The target is the K structural protein from Streptomyces, and the sequence used here may be a single domain of it. Its binding site is made mostly of strands and loops, with many threonines and alanines on display.

Target sequence: MSAPSAHPRHGRRFGVDIQPITSTETVTADRAWLMNLHGSGMNTTITLDVTKFTSGTHYVAASGPLMPYHRFKSGLPLGRLTASGLYAPYKADATDGSEVLAGLLATETTFNPTTTKVAAALLVHGQVKTAKLPVALTVPAAEDRTDSIVFTA

The binder is a minibinder of 64 residues with three helices.

Starting sequence: GNYFSYDEEFLDFLRRMNEFFLRHMSGAEQDRFEDRYFSQDSYENPEALRRMFLRMVRARRRRQ

Modelled complex:
């Protein structure tokens, strides 16, 4: 049965129609590397090992009262550390498990500078413009990936 | 299905959770929560994360 209540309604019980529509547009702007929200976003929950990331390269440091926290860049390529199960930047020449591409950080993720672990979303499926990622990515061969992302120029 | 709505709800939950951590918890408190979540078999399960976070929030409110 796929027939939701599609006919127009008048009268609202909880003001649902005033939900922030702009959040969809904001998420799209945050994820310029993502070509299509259709069929993307089988996101899984992961935990980042903050100690493996570098200010500037991977996250924007806090910059005064308007931006008082660090922010991981949306679209960072990530790999899973074999020893800990935490996630770190993908590095093709590593030997700790991060040499296997697991997916991309699904959205900009703020964090407290004193935190060492941060829960985040990993995008594992979708269509992605490789040139718009926050760091350069040479897409690895199939045996060095566990994601199902289609990377395009 | 309601695939896009489900994805947006998960991303919105993560933003709200991280905002709660930033406003109400020290880094050490957040690390203890993250360690506890990470020790579960289903740490890649958004619903498990949501349940654990909401339980923690309710417990904190009862202490206040």
């Amino acid at each position: 049965m796929s027939a939701p209540s599609a006919h127009p309604r008048h009268g609202r019980r909880f003001g649902v129609d005033i939900q922030p529509i702009t959040s969809t547009e904001t998420v799209t702007a945050d994820r310029a590397w993502l070509m299509n929200l259709h069929g993307s976003g089988m996101n899984t929950t992961i935990t980042l090992d903050v100690t493996k990331f570098t200010s500037g390269t991977h996250y924007v440091a806090a910059s005064g009262p308007l931006m008082p926290y660090h922010r991981f860049k949306s679209g960072l390529p990530l790999g899973r550390l074999t020893a800990s199960g935490l996630y770190a930047p993908y590095k093709a020449d590593a030997t700790d498990g991060s040499e296997v591409l697991a997916g991309l950080l699904a959205t900009e993720t703020t964090f407290n500078p004193t935190t060492t672990k941060v829960a985040a979303a990993l995008l594992v499926h979708g269509q992605v413009k490789t040139a718009k990622l926050p760091v350069a990515l040479t897409v690895p061969a199939a045996e060095d990936r566990t994601d199902s992302i289609v990377f395009t120029a | 299905g309601n695939y896009f709505s489900y994805d947006e709800e998960f991303l919105d939950f993560l933003r709200r959770m991280n905002e709660f951590f930033l406003r109400h918890m020290s880094g050490a408190e957040q690390d203890r929560f993250e360690d506890r979540y990470f020790s579960q078999d289903s740490y890649e399960n958004p619903e498990a994360l949501r349940r654990m976070f909401l339980r923690m929030v309710r417990a904190r409110r009862r202490r206040q």

All structures and outcomes here are computed rather than measured, with each change judged by how a structure prediction model rates the interface. Every trial is made from, and compared with, the best design so far, called the parent. Changes carry forward only when the variant ranks better.

What happens with G27K, in the binder's second helix? The design ranks far worse. Binder G27 only brushes target N112, T114 and T115, and with lysine there the model cannot place the binder reliably. Glycine has no side chain, so it probably allows a close approach to this target loop that lysine obstructs.

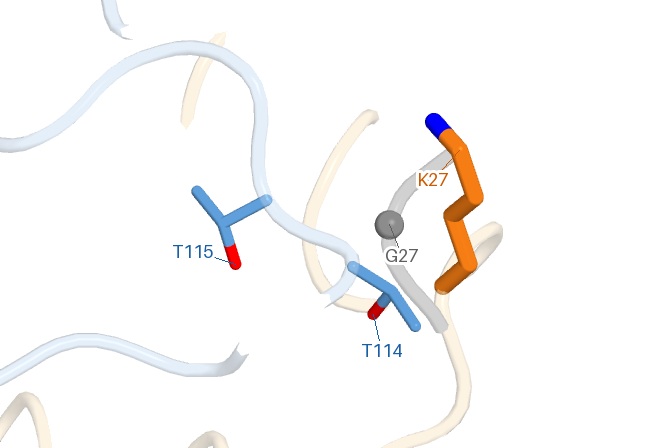
G27K is shown near target T114 and T115, with the old residue in gray, the new side chain in orange and target residues in blue. In every panel, a dashed line is a polar contact in that particular model; only those that persist from model to model count as bonds in the text.

How does F4M, in the loop before the first helix, compare with the parent? It ranks about the same. Binder F4 rests against target L37 and H38, whereas methionine finds no lasting partner. The binder shifts, its Y3 leaving target M42 and its D7 settling against target N43. The original phenylalanine contacts appear dispensable.

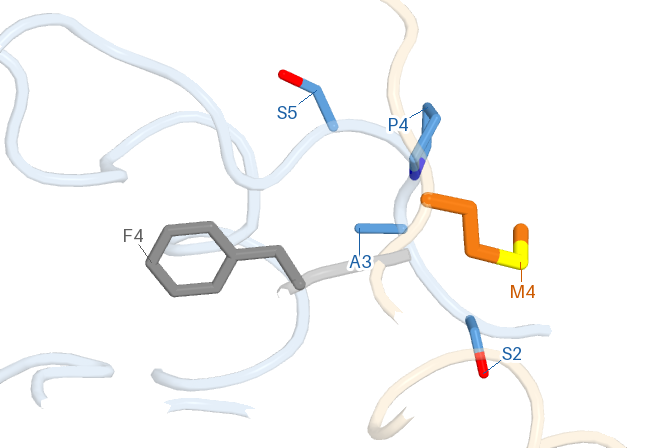
F4M is shown near target S2, A3, P4 and S5, with the old binder superimposed on the new pose.

What do Y3L, F10V and L49Y do together? They make the design rank worse. In the parent, binder Y3 lies against target M42, F10 in the first helix covers target N43, T45 and A121, and L49 in the third helix grazes target T45 and A119. The variant has no dependable placement. Valine may cover too little of the strand surface, but any of the three changes could be responsible.

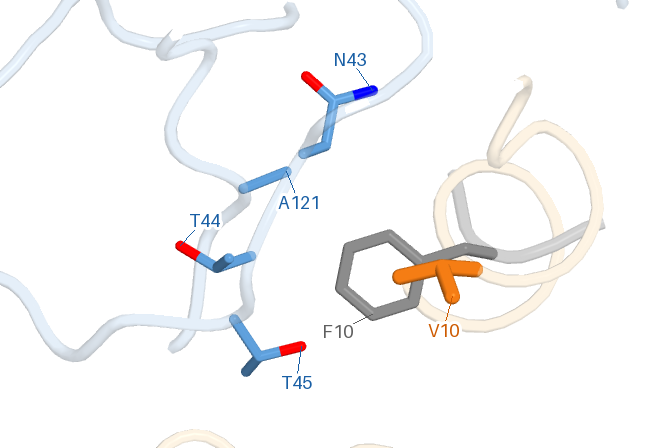
F10V is shown with target N43, T44, T45 and A121.

What is the effect of L14G, in the first helix? This variant ranks far worse. Binder L14 sits on target A120 and A121, whose small nonpolar side chains make a natural seat for leucine. With glycine, no convincing complex is predicted. The change probably leaves a gap over the alanines, and it may also loosen the helix.

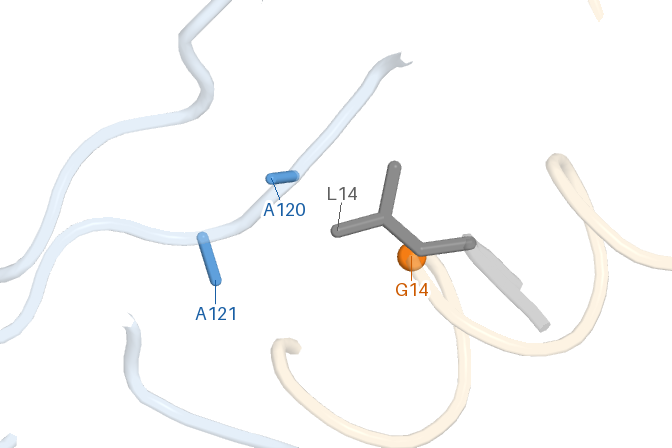
L14G is shown beside target A120 and A121.

Where does E8Q, also in the first helix, leave the design? Its rank is essentially unchanged. Neither glutamate nor glutamine at binder position 8 keeps a consistent contact with the target, so the negative charge seems to matter little in this parent.

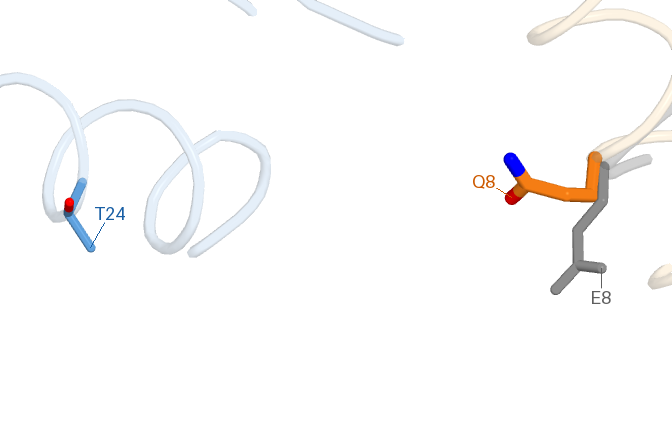
E8Q is shown with target T24.

How does the combination of D7E, L22V and D31P fare? It ranks worse. Binder D7 hydrogen-bonds to target N43, and binder L22 nestles among target Y69, T110, F111 and N112. In the second helix, binder D31 hydrogen-bonds to target T116 and the backbone of K117. The variant's position on the target is uncertain. Proline cannot supply aspartate's bonds and tends to disturb helices, though its effect cannot be separated from the others.

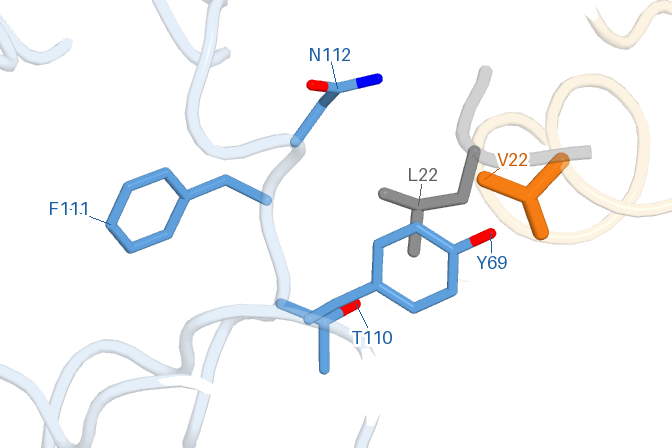
L22V is shown among target Y69, T110, F111 and N112, with the variant superimposed on the parent's pose.

What follows from F20Y, which adds a hydroxyl to a ring in the first helix? The design ranks better and becomes the parent. Neither residue at binder position 20 touches the target consistently. The binder shifts and its Y3 loses contact with target M42, but the contacts do not explain the gain.

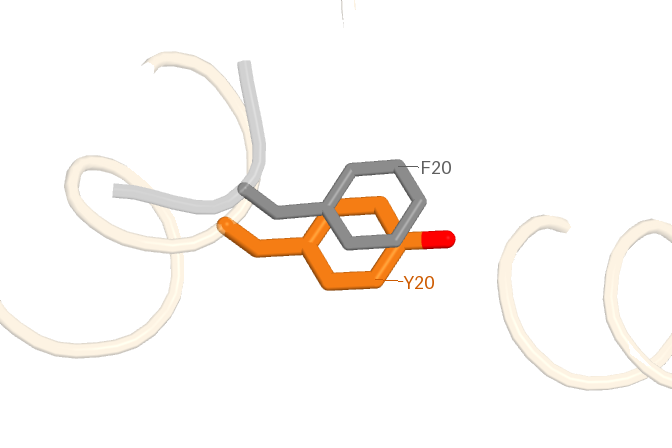
F20Y is shown with no target residue close enough to draw.

And E44G, in the loop between the second and third helices? It ranks better, so G44 joins Y20 in the parent. The backbone of binder E44 hydrogen-bonds to target T44, while glycine bonds to target T45 instead, including a backbone-to-backbone link. As the binder moves, its Y37 gains a hydrogen bond to target T45, its Y43 meets target I46 and its D35 presses against target K117, although its F38 leaves target T47. Glycine's flexibility may let the loop fit along the target strand.

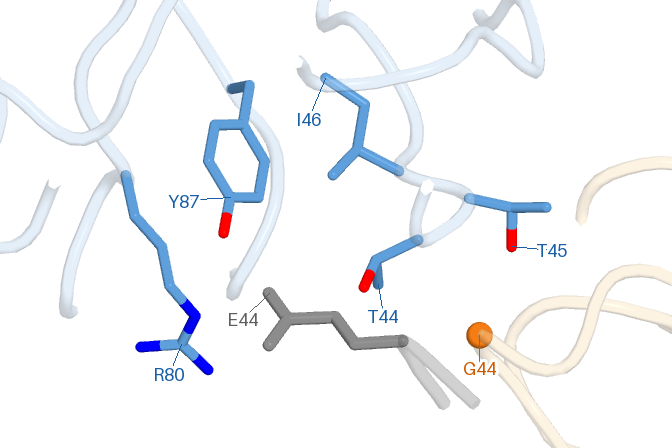
E44G is shown with target T44, T45, I46, R80 and Y87.

What does lengthening an acidic side chain with D35E do? The result ranks worse. Binder D35, in the second helix, both lies against target K117 and forms a salt bridge with it. Glutamate keeps the bridge but loses the close fit, and the binder shifts. Since the charge is the same, side-chain length seems to matter here.

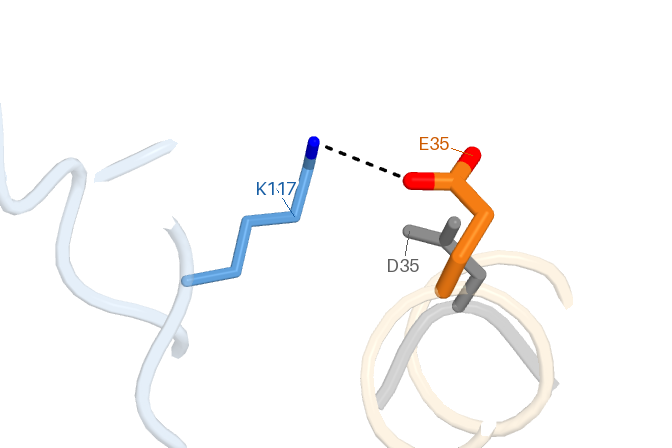
D35E is shown beside target K117.

How does the design respond to F38N, further along the second helix? It ranks far worse. The ring of binder F38 lies on target G85 and L86, and asparagine gives these up to touch and hydrogen-bond to target T47. Binder Y43 also loses its hydrogen bond to T47, and binder P46 leaves target T45. The new polar bond apparently cannot make up for the lost nonpolar contact.

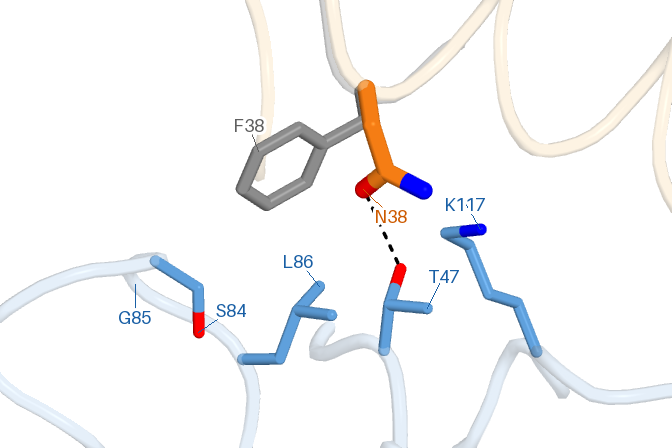
F38N is shown with target T47, S84, G85, L86 and K117.

What about F38L at the same position? It ranks roughly level with the parent, which keeps F38. Leucine retains the contact with target L86 and reaches target T47 and K117, though not G85. Binder P46 again leaves target T45, so that loss alone is unlikely to explain the asparagine result. Together, the two trials suggest that position 38 needs hydrophobic bulk, which need not be aromatic.

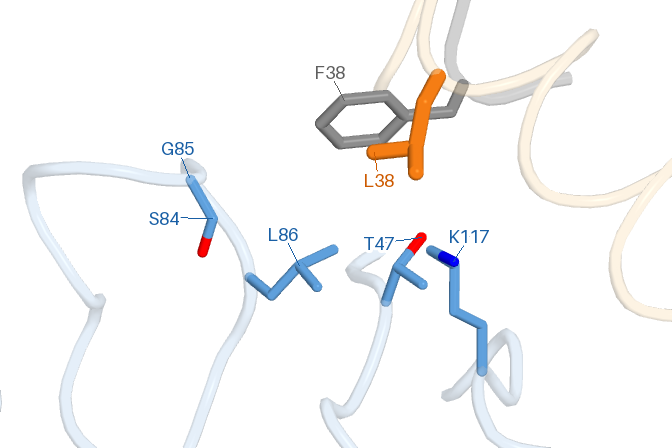
F38L is shown with target T47, S84, G85, L86 and K117.

What comes of Q30Y, earlier in the second helix? The variant ranks far worse. Binder Q30 lies against target T115 and hydrogen-bonds to it, while the tyrosine variant finds no clear place on the target. A large, rigid ring may not fit so close to this loop.

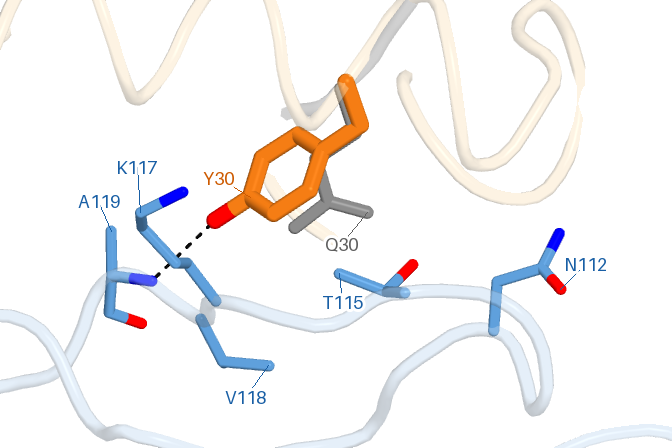
Q30Y is shown near target N112, T115, K117, V118 and A119.

How do D12Y, Q30L and L49Y, one in each helix, perform as a set? They rank far worse. In the parent, binder D12 has no regular partner, Q30 bonds to target T115, and L49 only skims target T45 and A119. The new complex is too uncertain for its contacts to be read. L49Y has now appeared in two unfavorable sets, but neither isolates it.

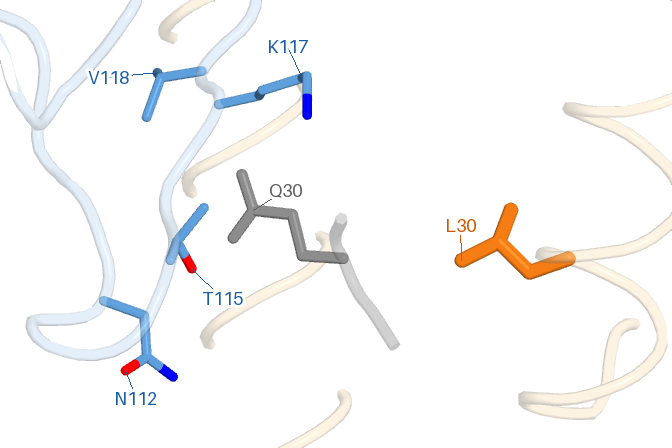
Q30L is shown near target N112, T115, K117 and V118, with the variant superimposed on the parent's pose.

What happens when G27T puts threonine in the second helix? The design ranks far worse. In this parent, the backbone of binder G27 hydrogen-bonds to target T114. Threonine also bonds to T114 and rests against it, but the binder moves, and its D31 loses its fit against target T115 and T116 along with a hydrogen bond to T116. As with lysine, the likely problem is a side chain where there is little room.

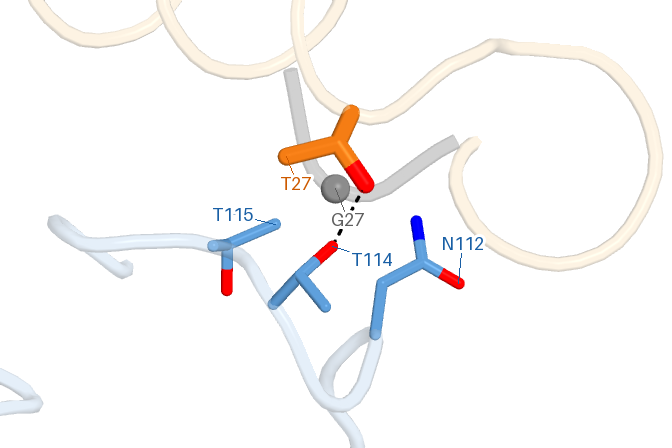
G27T is shown with target N112, T114 and T115.

Where does Q30D place the design? It ranks far worse than the parent. Binder Q30 reaches target T115, but with aspartate the model settles on no trustworthy arrangement. A negative charge on a short side chain may be costly to shield from water against this threonine.

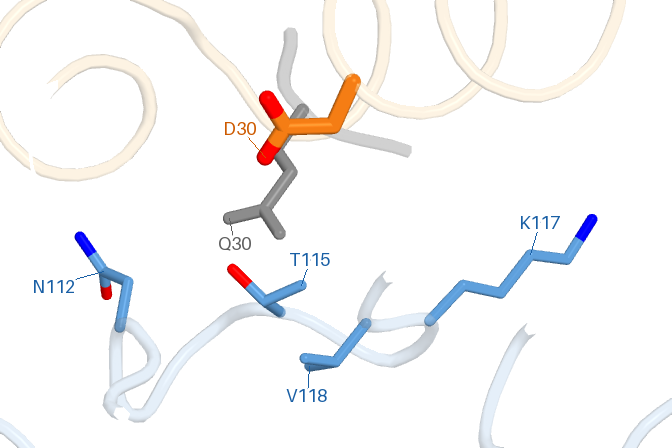
Q30D is shown near target N112, T115, K117 and V118.

What is the joint effect of L14V, S26N and L49Q? The trio ranks far worse. Binder L14 covers target A120 and A121, while binder S26, in a loop, only brushes target N112, and L49 lightly meets target T45 and A119. No reliable complex emerges afterward. Valine may be too short to cover the alanines, which would agree with L14G, but the other changes could also contribute.

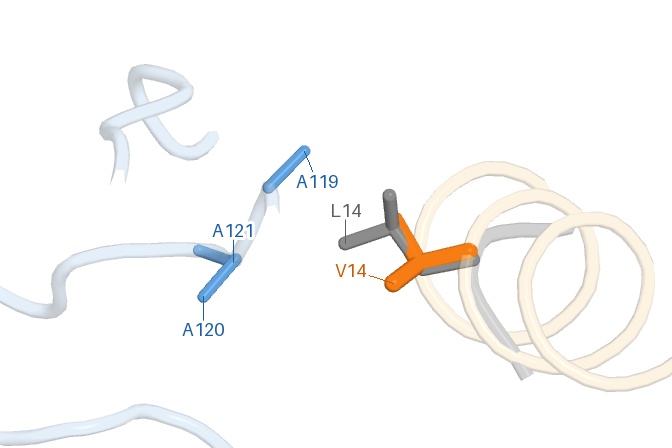
L14V is shown with target A119, A120 and A121, with the variant superimposed on the parent's pose.

How does the design fare with Q30I, Y43Q and R61E? It ranks better, and all three changes carry forward. Binder I30 keeps glutamine's contact with target T115 without the hydrogen bond, plausibly because threonine offers a methyl group as well as a hydroxyl. Binder Q43 gives up the tyrosine's contacts with target I46 and T47, and position 61, in the third helix, has no lasting contact before or after.

The binder also shifts, bringing its F4, E8 and L22 against target T22, V27 and T110, respectively. Binder G27 loses its bond to target T114, and binder D31 loses its close fit on target T116 and its bond to the K117 backbone. No single change can be credited with the gain.

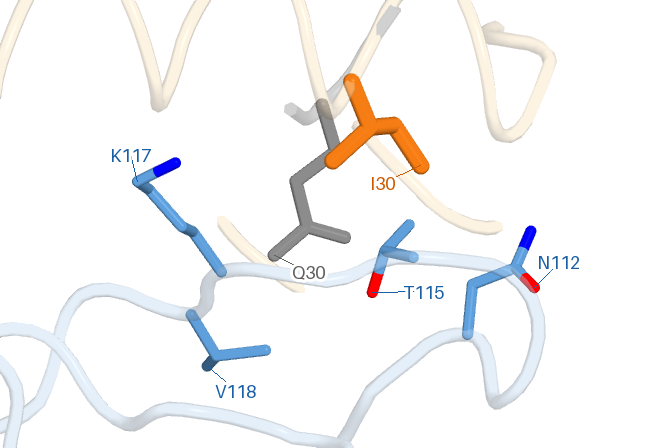
Q30I is shown near target N112, T115, K117 and V118.

What results from combining D7E, H24Y and F38D? This design ranks far worse. In the parent, binder D7 touches target M42 and hydrogen-bonds to the backbone of M42 and N43. Binder H24 has no regular partner, and F38 lies across target T47, G85, L86 and K117. The variant cannot be placed with confidence. Aspartate at position 38 is a plausible cause, given the asparagine result, but it is not tested alone.

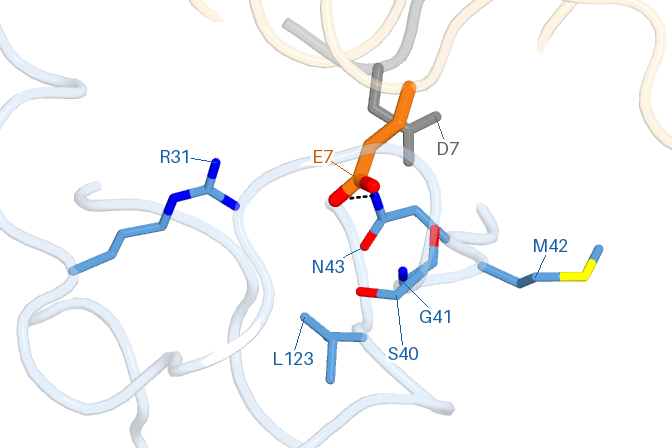
D7E is shown with target R31, S40, G41, M42, N43 and L123.

The best design overall carries F20Y, Q30I, Y43Q, E44G and R61E. It ranks far better than the starting design, and its interface is predicted with confidence.

Final sequence: GNYFSYDEEFLDFLRRMNEYFLRHMSGAEIDRFEDRYFSQDSQGNPEALRRMFLRMVRARERRQ

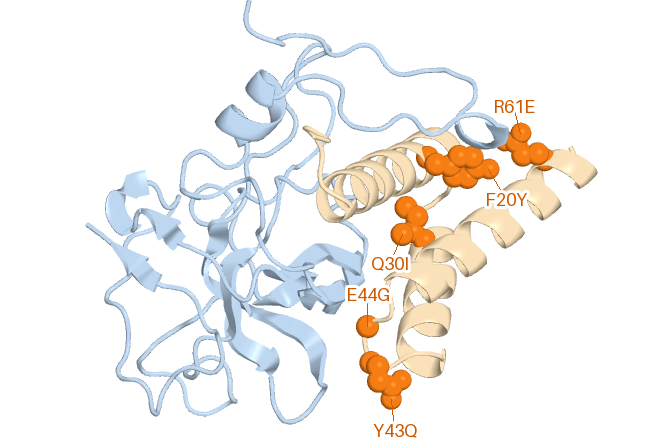
The final complex is shown with the target in pale blue, the binder in pale orange and the side chains that differ from the start as orange spheres.

For this target, the predictions favor a binder that lays hydrophobic side chains on the strands. Binder position 14 suits leucine over target A120 and A121, and position 38 suits phenylalanine or leucine against target L86. Beside the target loop around T114 and T115, they favor glycine at binder position 27 and an uncharged, nonaromatic residue at 30, either glutamine or, with its accompanying changes, isoleucine. Aspartate is preferred to glutamate at binder position 35, facing target K117. Glycine at binder position 44 helps, perhaps through loop flexibility, as does tyrosine at 20, for reasons the contacts leave open.

The modelled interface also rests on binder D7, D31 and E34, which hydrogen-bond to the target backbone, and on binder L22 against target Y69 and F111, though none of these is changed alone. The predictions argue against lysine or threonine at binder position 27, removing the side chain at 14, tyrosine or aspartate at 30, and a small polar residue at 38.